# Minibinder design against an HTH tetR-type domain-containing protein

Target sequence: MAITTKAALLRVAETQMRSKGYSAFSYADLAAQIGIRKASIHHHFPTKESLGAELIKDYIKRFDATLSSIEEMNTDPLLRLRGFARLFIISANEGLLPLCGALAAEMAALPLSLQGLTRVFFESQLDWLQATLNDGVRQRNWSLDKPVETYAFMLLSSLEGASLIDWTLGRSTDTLAGFDYLLETLVTRS

Starting binder sequence: GEITEADFNQAMSFLFNLRWNLLAAAAAADDDDDDDDDDDDLANLSPEEFYELAIELAEAQGKPAIVQILRDPDSRRAFKQFLRENGLGFLFNF

Predicted structure:
């Protein structure tokens, strides 16, 4: 499979962000891993901030495309939520944090532009979860006795928290434990 | 051997990551003037072409359980159902 130098840089940097974090990798690390000179990296991305911004935007674009695919193939809001949650298992199987969680862990150290993109990414996930939960109310999958925002926050928090813990412990066995419990309770209580 | 749920999870991750990486290549091509050659082909793989590539890569990487899941009609059918039940049916839509 042929890819451009720019695409290769973004892919390698994405993995570095999800394993070491933004602050810990360098252009020297990227250059060595790809087999190019640092000057070639600076040609494509004059600053690390510009590399980070393009990386995060590209990741969000692919994440949104993935959510669209989940929606197109599943009219059932329950299956949409299960698909969303499985994305976290896939990250755990790679031994990597979801990008959003990795960025959040370093939020104070990130350039302001990357902080902004990170906020947008979290907000979009919460919005999607809220919309999906509301669709479940409309389709009578469940009823909500708290604001939808509270349910969305708890679902996302369970996935992010479990991902961080599993990643720290070197395992992937509990990534969905909290999410599955909350979802089972929501469905059973209704 | 027998195919386990862990093998299905590994196959799921394998297919998802292949698709994720293909989307990354396509997105970079859209934003980059000097990338005119092969990236359009990667973005436009038919479902059958995607599965053929997945089998090829799984063989190259020495992943016989994934090859078995994708090639064996009974395992493939069970895997499709596993994906659908987990909301990821789009990974296998033919």
């Amino acid at each position: 499979m042929a890819i451009t130098t720019k695409a290769a840089l973004l892919r390698v940097a994405e993995t570095q962000m999800r394993s070491k974090g933004y602050s810990a990798f360098s252009y020297a690390d990227l250059a060595a891993q790809i087999g190019i000179r640092k000057a070639s990296i600076h040609h494509h991305f004059p600053t690390k901030e510009s590399l980070g911004a393009e990386l995060i935007k590209d990741y969000i674009k692919r994440f949104d495309a993935t959510l669209s695919s989940i929606e197109e193939m599943n009219t059932d809001p329950l299956l949409r939520l299960r698909g969303f949650a499985r994305l976290f298992i896939i990250s755990a199987n790679e031994g990597l944090l979801p990008l959003c969680g990795a960025l959040a862990a370093e939020m104070a150290a990130l350039p302001l532009s990357l902080q902004g993109l990170t906020r947008v990414f979290f907000e979009s996930q919460l919005d999607w979860l809220q919309a999906t939960l509301n669709d479940g109310v409309r389709q009578r999958n469940w009823s909500l006795d708290k604001p939808v925002e509270t349910y969305a926050f708890m679902l996302l928090s369970s996935l992010e928290g479990a991902s961080l813990i599993d990643w720290t412990l070197g395992r992937s066995t509990d990534t969905l434990a909290g999410f599955d419990y909350l979802l089972e309770t929501l469905v059973t209580r209704s | 051997g027998e195919i386990t749920e862990a093998d299905f999870n590994q196959a799921m991750s394998f297919l998802f990551n292949l698709r994720w990486n293909l989307l990354a290549a396509a997105a970079a091509a859209d934003d980059d003037d000097d990338d005119d050659d092969d990236d359009d082909d990667l973005a436009n793989l038919s479902p059958e072409e995607f599965y053929e590539l997945a089998i090829e890569l799984a063989e190259a990487q020495g992943k016989p359980a994934i090859v078995q899941i994708l090639r064996d009609p009974d395992s493939r059918r069970a895997f499709k159902q596993f994906l659908r039940e987990n909301g990821l049916g789009f990974l296998f839509n033919f």

All structures and binding effects described here were computed, and none has been tested experimentally.

## N to Q at position 21, L to F at 22, A to E at 24, G to L at 87

In the starting binder, the initial parent sequence, N21 and G87 made backbone hydrogen bonds with target R11 and N74, respectively. A24 lay against target R62, and L22 grazed target M1. The variant was a far poorer predicted binder. It had no reliable pose, so no single mutation could be blamed.

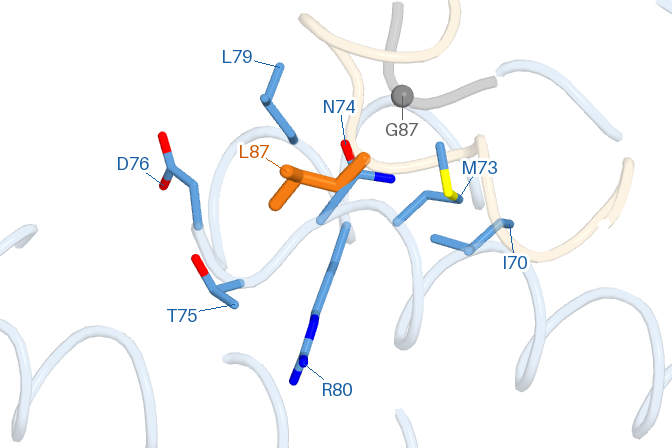
G to L at position 87, overlaid on the parent pose near target M73, N74 and L79, with the old side chain gray, the new one orange and target residues blue. Dashes in these pictures mark polar contacts in a single prediction; some don't hold up in repeat predictions, and the text doesn't count them.

## M to I at position 12, S to T at 13, R to L at 19, F to V at 90

Binder M12 and S13 rested on target I90, with S13 also hydrogen bonding to target N93. Binder R19 bonded to target S69, and F90 covered target S69, I70 and M73. The modelled interface deteriorated sharply, leaving the binder's placement uncertain. Shorter, branched side chains may have fitted the hydrophobic patches badly.

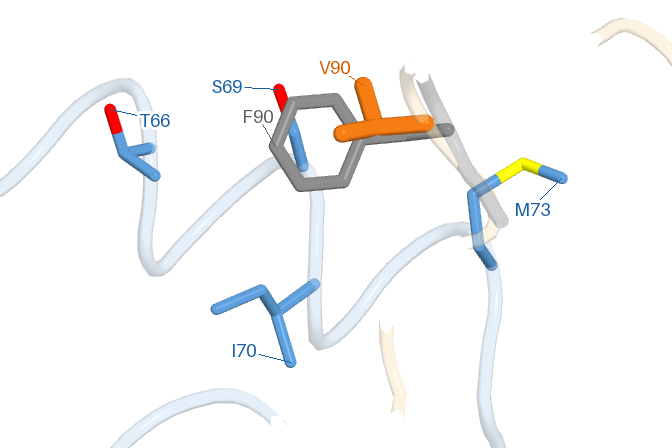
F to V at position 90, beside target S69, I70 and M73.

## S to F at position 13, N to R at 17, W to L at 20, E to D at 85

Binder W20 hydrogen bonded to target E14 and packed against target Y59, R62 and F63. Binder S13 met target I90 and N93, N17 touched target E94, and E85 made a backbone hydrogen bond with target R82. These mutations were expected to reduce affinity greatly. No dependable complex emerged; one plausible cause is that leucine lacks both tryptophan's broad ring and its hydrogen bond donor.

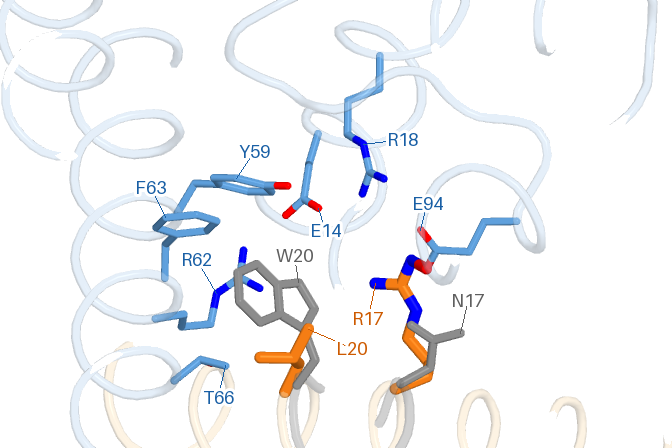
W to L at position 20 and N to R at 17, with target E14, Y59, R62, F63 and E94.

## D to Q at position 32, F to I at 90

Binder D32 only brushed target T4 and K6, whereas F90 sat on target S69, I70 and M73. The pair was computed to be strongly unfavorable, and its binding mode was unresolved. Since D32 was peripheral, losing the aromatic ring seemed the likelier cause.

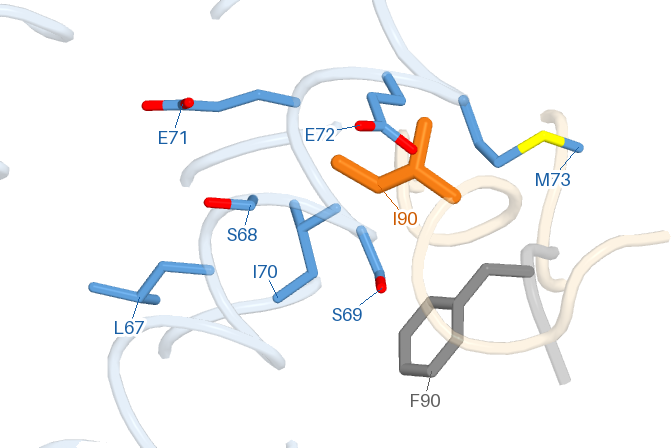
F to I at position 90, overlaid on the parent pose near target S69, I70 and M73.

## L to M at position 22, D to S at 32, G to I at 89, F to I at 90

Binder L22, D32 and G89 made marginal contact with target M1, T4/K6 and M73, respectively, while F90 packed on its patch around target I70. Predicted binding was much poorer, without a trustworthy pose. Replacing F90 was again suspect, although removing the neighboring glycine could also have strained the loop.

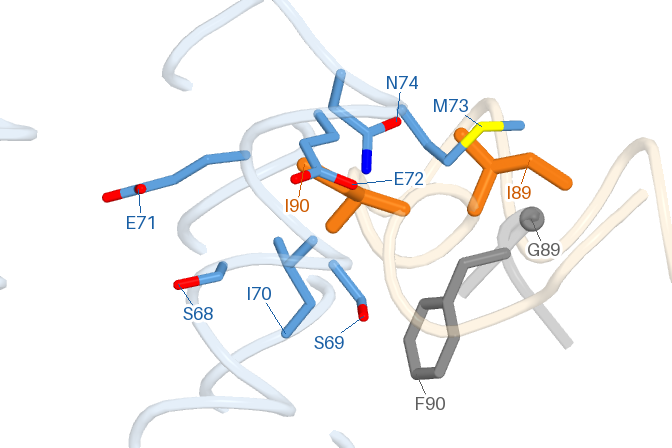
F to I at position 90 and G to I at 89, overlaid on the parent pose near target S69, I70 and M73.

## N to S at position 9, L to V at 42

Binder N9 skimmed target N93, and L42 leaned on target M1. Predicted affinity was essentially unchanged, and the parent sequence was kept. S9 formed a hydrogen bond with target N93 and V42 preserved the M1 contact, suggesting that these edge positions tolerate smaller side chains of similar character.

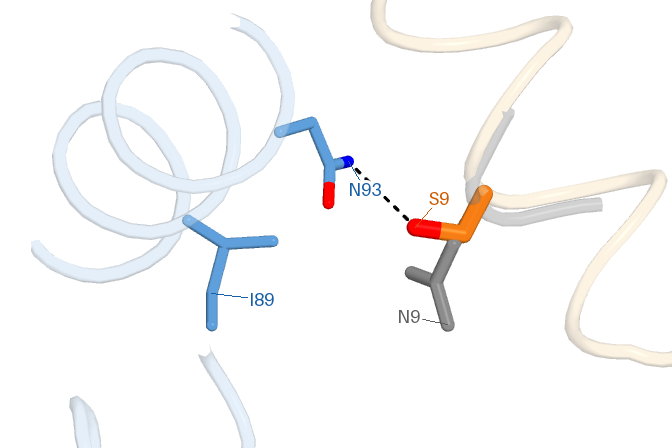
N to S at position 9, beside target I89 and N93.

## F to V at position 16, D to M at 39, G to A at 87, F to Y at 90

Binder F16 lay on target T66, L87 and I90, and F90 on target S69, I70 and M73. Binder G87 bonded through the backbone to target N74, while D39 scarcely reached target A2. The modelled interface deteriorated severely, and no convincing arrangement was found. Valine may have underfilled the F16 site, but the other mutations could also have contributed.

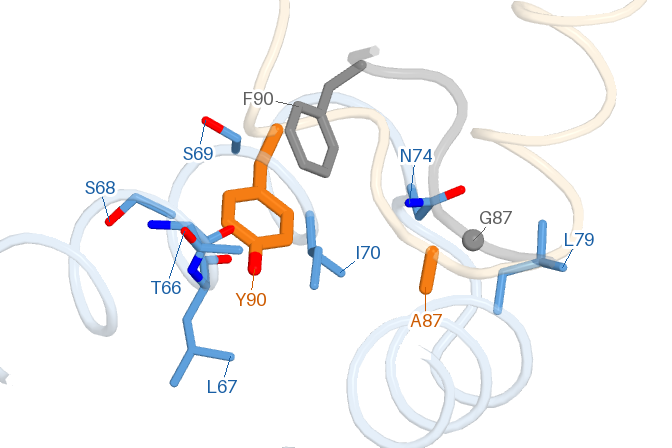
F to Y at position 90 and G to A at 87, overlaid on the parent pose near target S69, I70 and N74.

## A to R at position 24, A to D at 25

Binder A24 contacted target R62, and A25 lightly touched target R11. This variant was a much poorer predicted binder. Its pose was uncertain, though an arginine placed near target R11 and R62 might have been repelled.

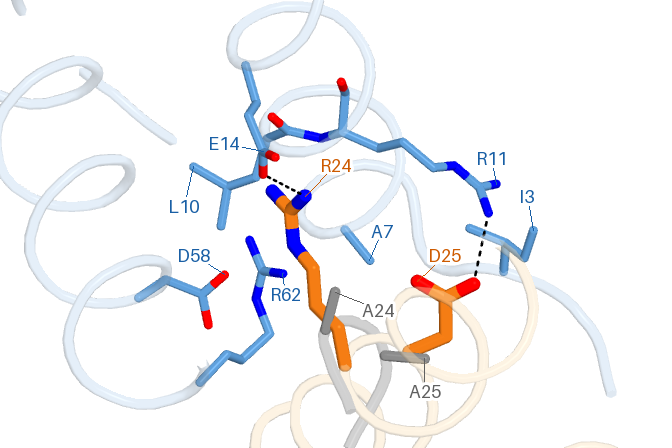
A to R at position 24 and A to D at 25, near target R11, E14 and R62.

## W to R at position 20, L to Q at 23, D to V at 39, N to D at 86

Binder W20 engaged target E14, Y59, R62 and F63, with L23 also on R62 and D39 just reaching target A2. Binder N86 packed against and hydrogen bonded to target R86, and shared a backbone bond with target G83. The combination was computed to be highly unfavorable. Without a credible pose, the individual effects could not be separated.

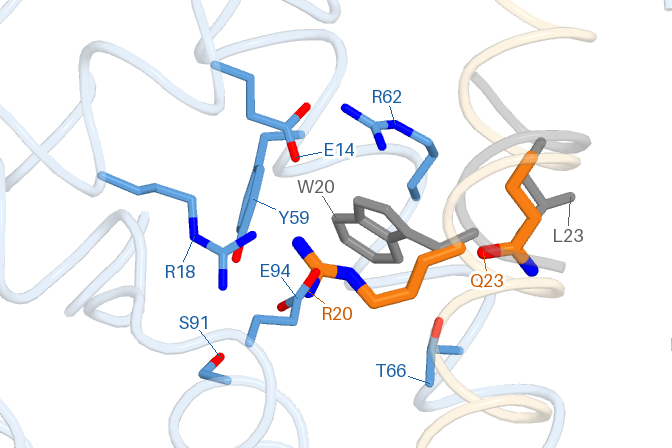
W to R at position 20 and L to Q at 23, overlaid on the parent pose near target E14, Y59 and R62.

## W to R at position 20, R to K at 71

Binder W20 occupied the site formed by target E14, Y59, R62 and F63, while R71 had no persistent target contact. A large reduction in affinity was expected.

Binder R20 formed a salt bridge with target E94 but sat close to the positive target R18 and R62; K71 made no steady contact. Binder N9 and Q10 gained hydrogen bonds to target N93, and N9 reached target I89, but L23, A24 and A28 lost their packing. Repulsion and loss of the tryptophan ring probably displaced this helix.

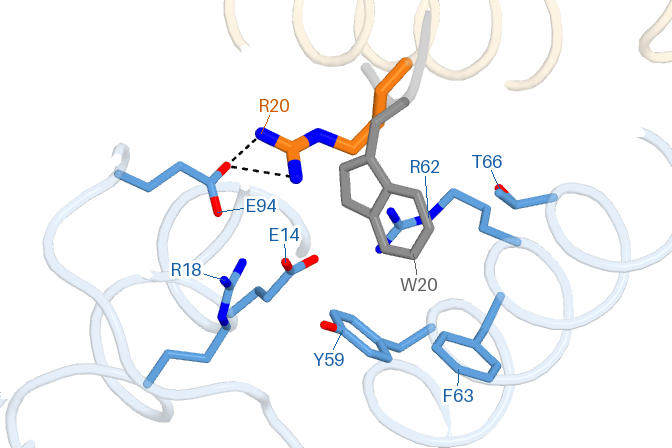
W to R at position 20, among target R18, Y59, R62 and E94.

## S to Y at position 13, N to Q at 21, A to Y at 25, N to E at 86

Binder S13 contacted target I90 and N93, N21 and A25 met target R11, and N86 bonded to target G83 and R86. The modelled interface deteriorated drastically, with no well-defined pose. All the replacements were larger, so crowding was a possible explanation.

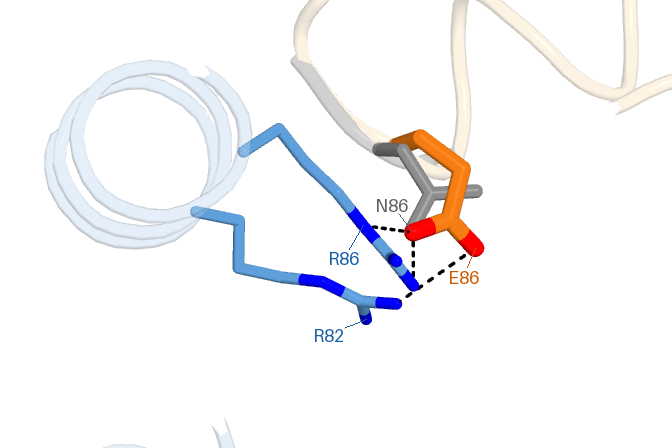
N to E at position 86, beside target R82 and R86.

## A to F at position 24, R to K at 84

Binder A24 packed against target R62, and R84 grazed target N74 and L79. The variant was a poorer predicted binder. F24 spread across target A7, L10, R11, D58 and R62, while K84 brushed only L79. The wider contact did not explain the result, although the rigid ring may have been too bulky.

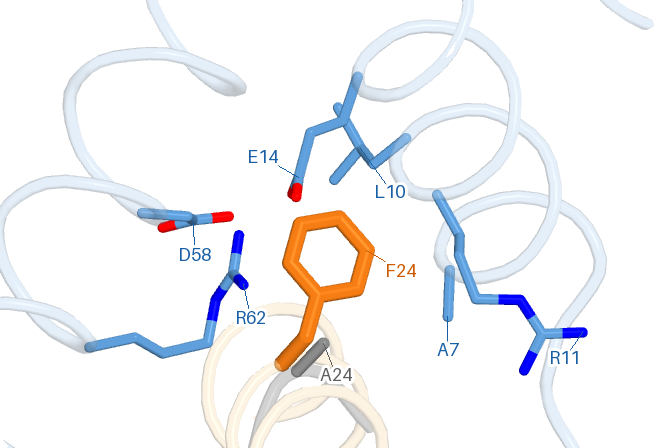
A to F at position 24, among target A7, L10, R11, D58 and R62.

## N to H at position 9, R to S at 19, A to L at 27, E to M at 85

Binder N9 and A27 had faint contacts with target N93 and D58, respectively. Binder R19 hydrogen bonded to target S69, and E85 made a backbone bond with target R82. These mutations were computed to be very unfavorable. The complex could not be modelled with confidence, and the cause remained unclear.

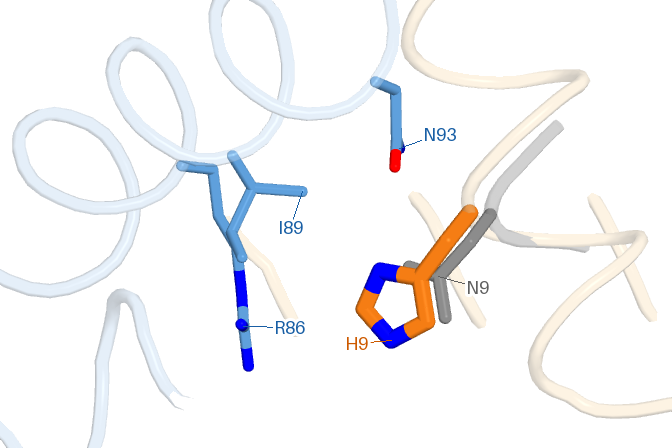
N to H at position 9, near target R86, I89 and N93.

## L to Q at position 23, A to E at 25, A to D at 27, A to V at 28

Binder L23 rested on target R62 and A28 on target A7, while A25 and A27 only skirted target R11 and D58. The modelled interface improved, and this variant became the parent sequence.

Binder Q23 retained the R62 contact, E25 packed on target I3, and V28 touched target L10 as well as A7. Binder D27 formed a salt bridge with target K61, despite lying near the like-charged target D58. Together, the added packing and charge pairing apparently outweighed the loss of binder R19's bond to target S69.

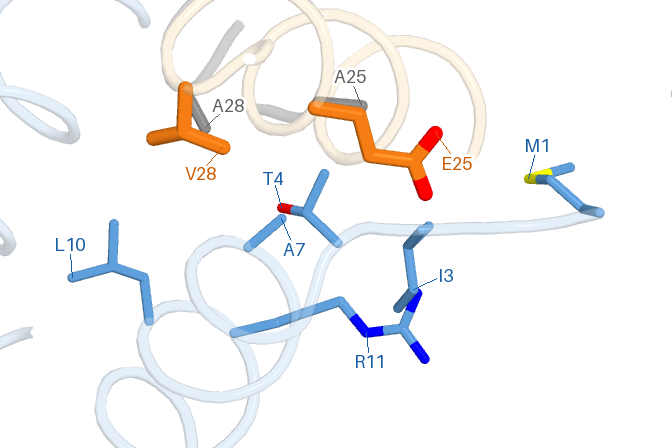
A to V at position 28 and A to E at 25, near target I3, A7, L10 and R11.

## A to L at position 24, S to T at 46

In the new parent sequence, A24 still packed only on target R62, and S46 had no lasting target contact. The mutations were expected to enhance affinity, and both were carried forward.

Binder L24 nestled against target L10, R11 and R62, while T46 made no steady contact, making leucine the likelier contributor. It may have filled the space beside target L10 and the arginines' aliphatic stems without phenylalanine's bulk or the charge of glutamate or arginine.

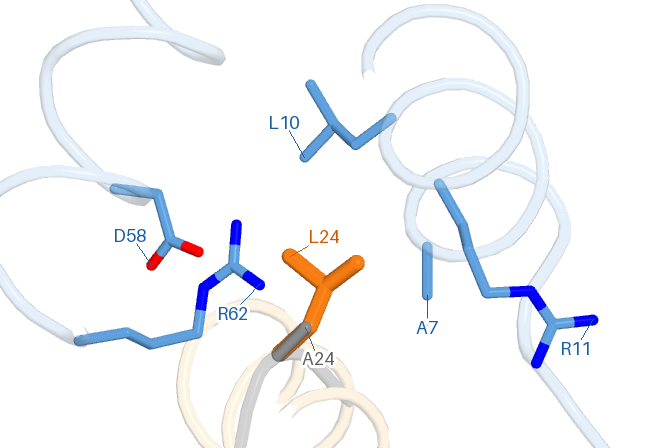
A to L at position 24, among target L10, R11 and R62.

## Q to N at position 10, N to D at 86

Binder Q10 grazed target N93. Binder N86 now hydrogen bonded to target R82 and R86, besides its backbone bond with target G83. The variant was computed to be unfavorable and was not kept.

Binder D86 gained a salt bridge with target R86 and retained the G83 bond, but lost the bond to R82. N10 had no steady contact, and binder F90 lost its packing on target T66. The salt bridge apparently did not compensate for these losses.

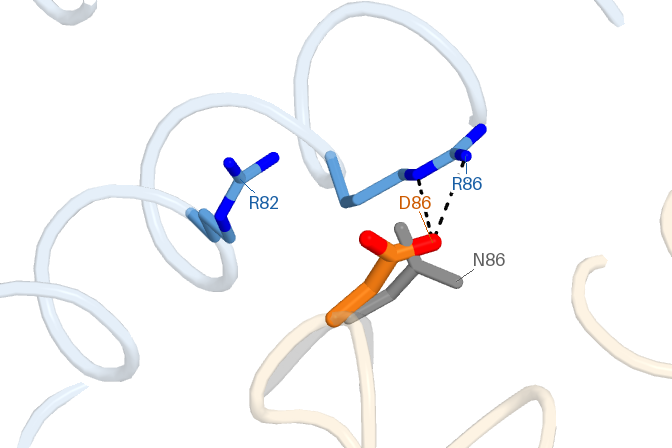
N to D at position 86, beside target R82 and R86.

## Final design and what the predictions favor

The best design carried Q23, L24, E25, D27, V28 and T46. It was a far better predicted binder than the starting sequence, with a confidently modelled interface.

Final binder sequence: GEITEADFNQAMSFLFNLRWNLQLEADVADDDDDDDDDDDDLANLTPEEFYELAIELAEAQGKPAIVQILRDPDSRRAFKQFLRENGLGFLFNF

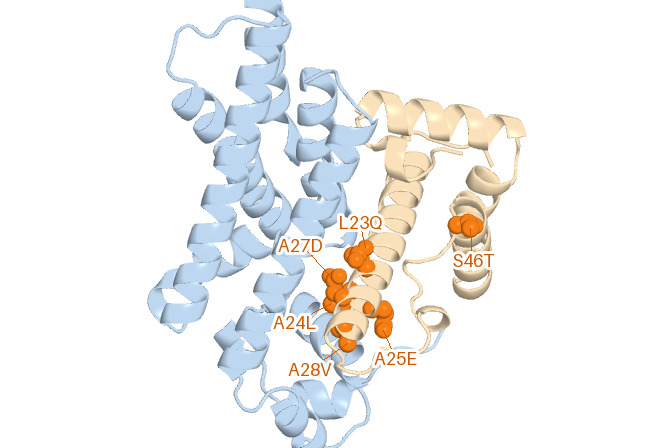
The final complex, with the target pale blue, the binder pale orange and side chains that differ from the start as orange spheres.

The predictions favor keeping the binder's aromatic anchors: F16 on target T66, L87 and I90; W20 on target Y59, R62 and F63, with a hydrogen bond to E14; and F90 on target T66, S69 and I70. Every variant replacing one fared much worse, though always alongside other mutations. Binder M12 and L88 add hydrophobic packing on target I90 and I70, respectively.

Along the first helix, the models favor moderately sized aliphatic residues: leucine at 24 against target L10, R11 and R62, and valine at 28 against target K6 and A7. An acidic residue at 27 can pair with target K61, although it was introduced together with Q23, E25 and V28. Elsewhere, the preferred design keeps binder S13 bonded to target N93, neutral N86 bonded to target R82, G83 and R86, and G87 bonded through the backbone to target N74.

The predictions argue against arginine at 20, charged or aromatic residues at 24, and acidic residues at 86. Extra contacts or a new salt bridge did not by themselves ensure better predicted binding.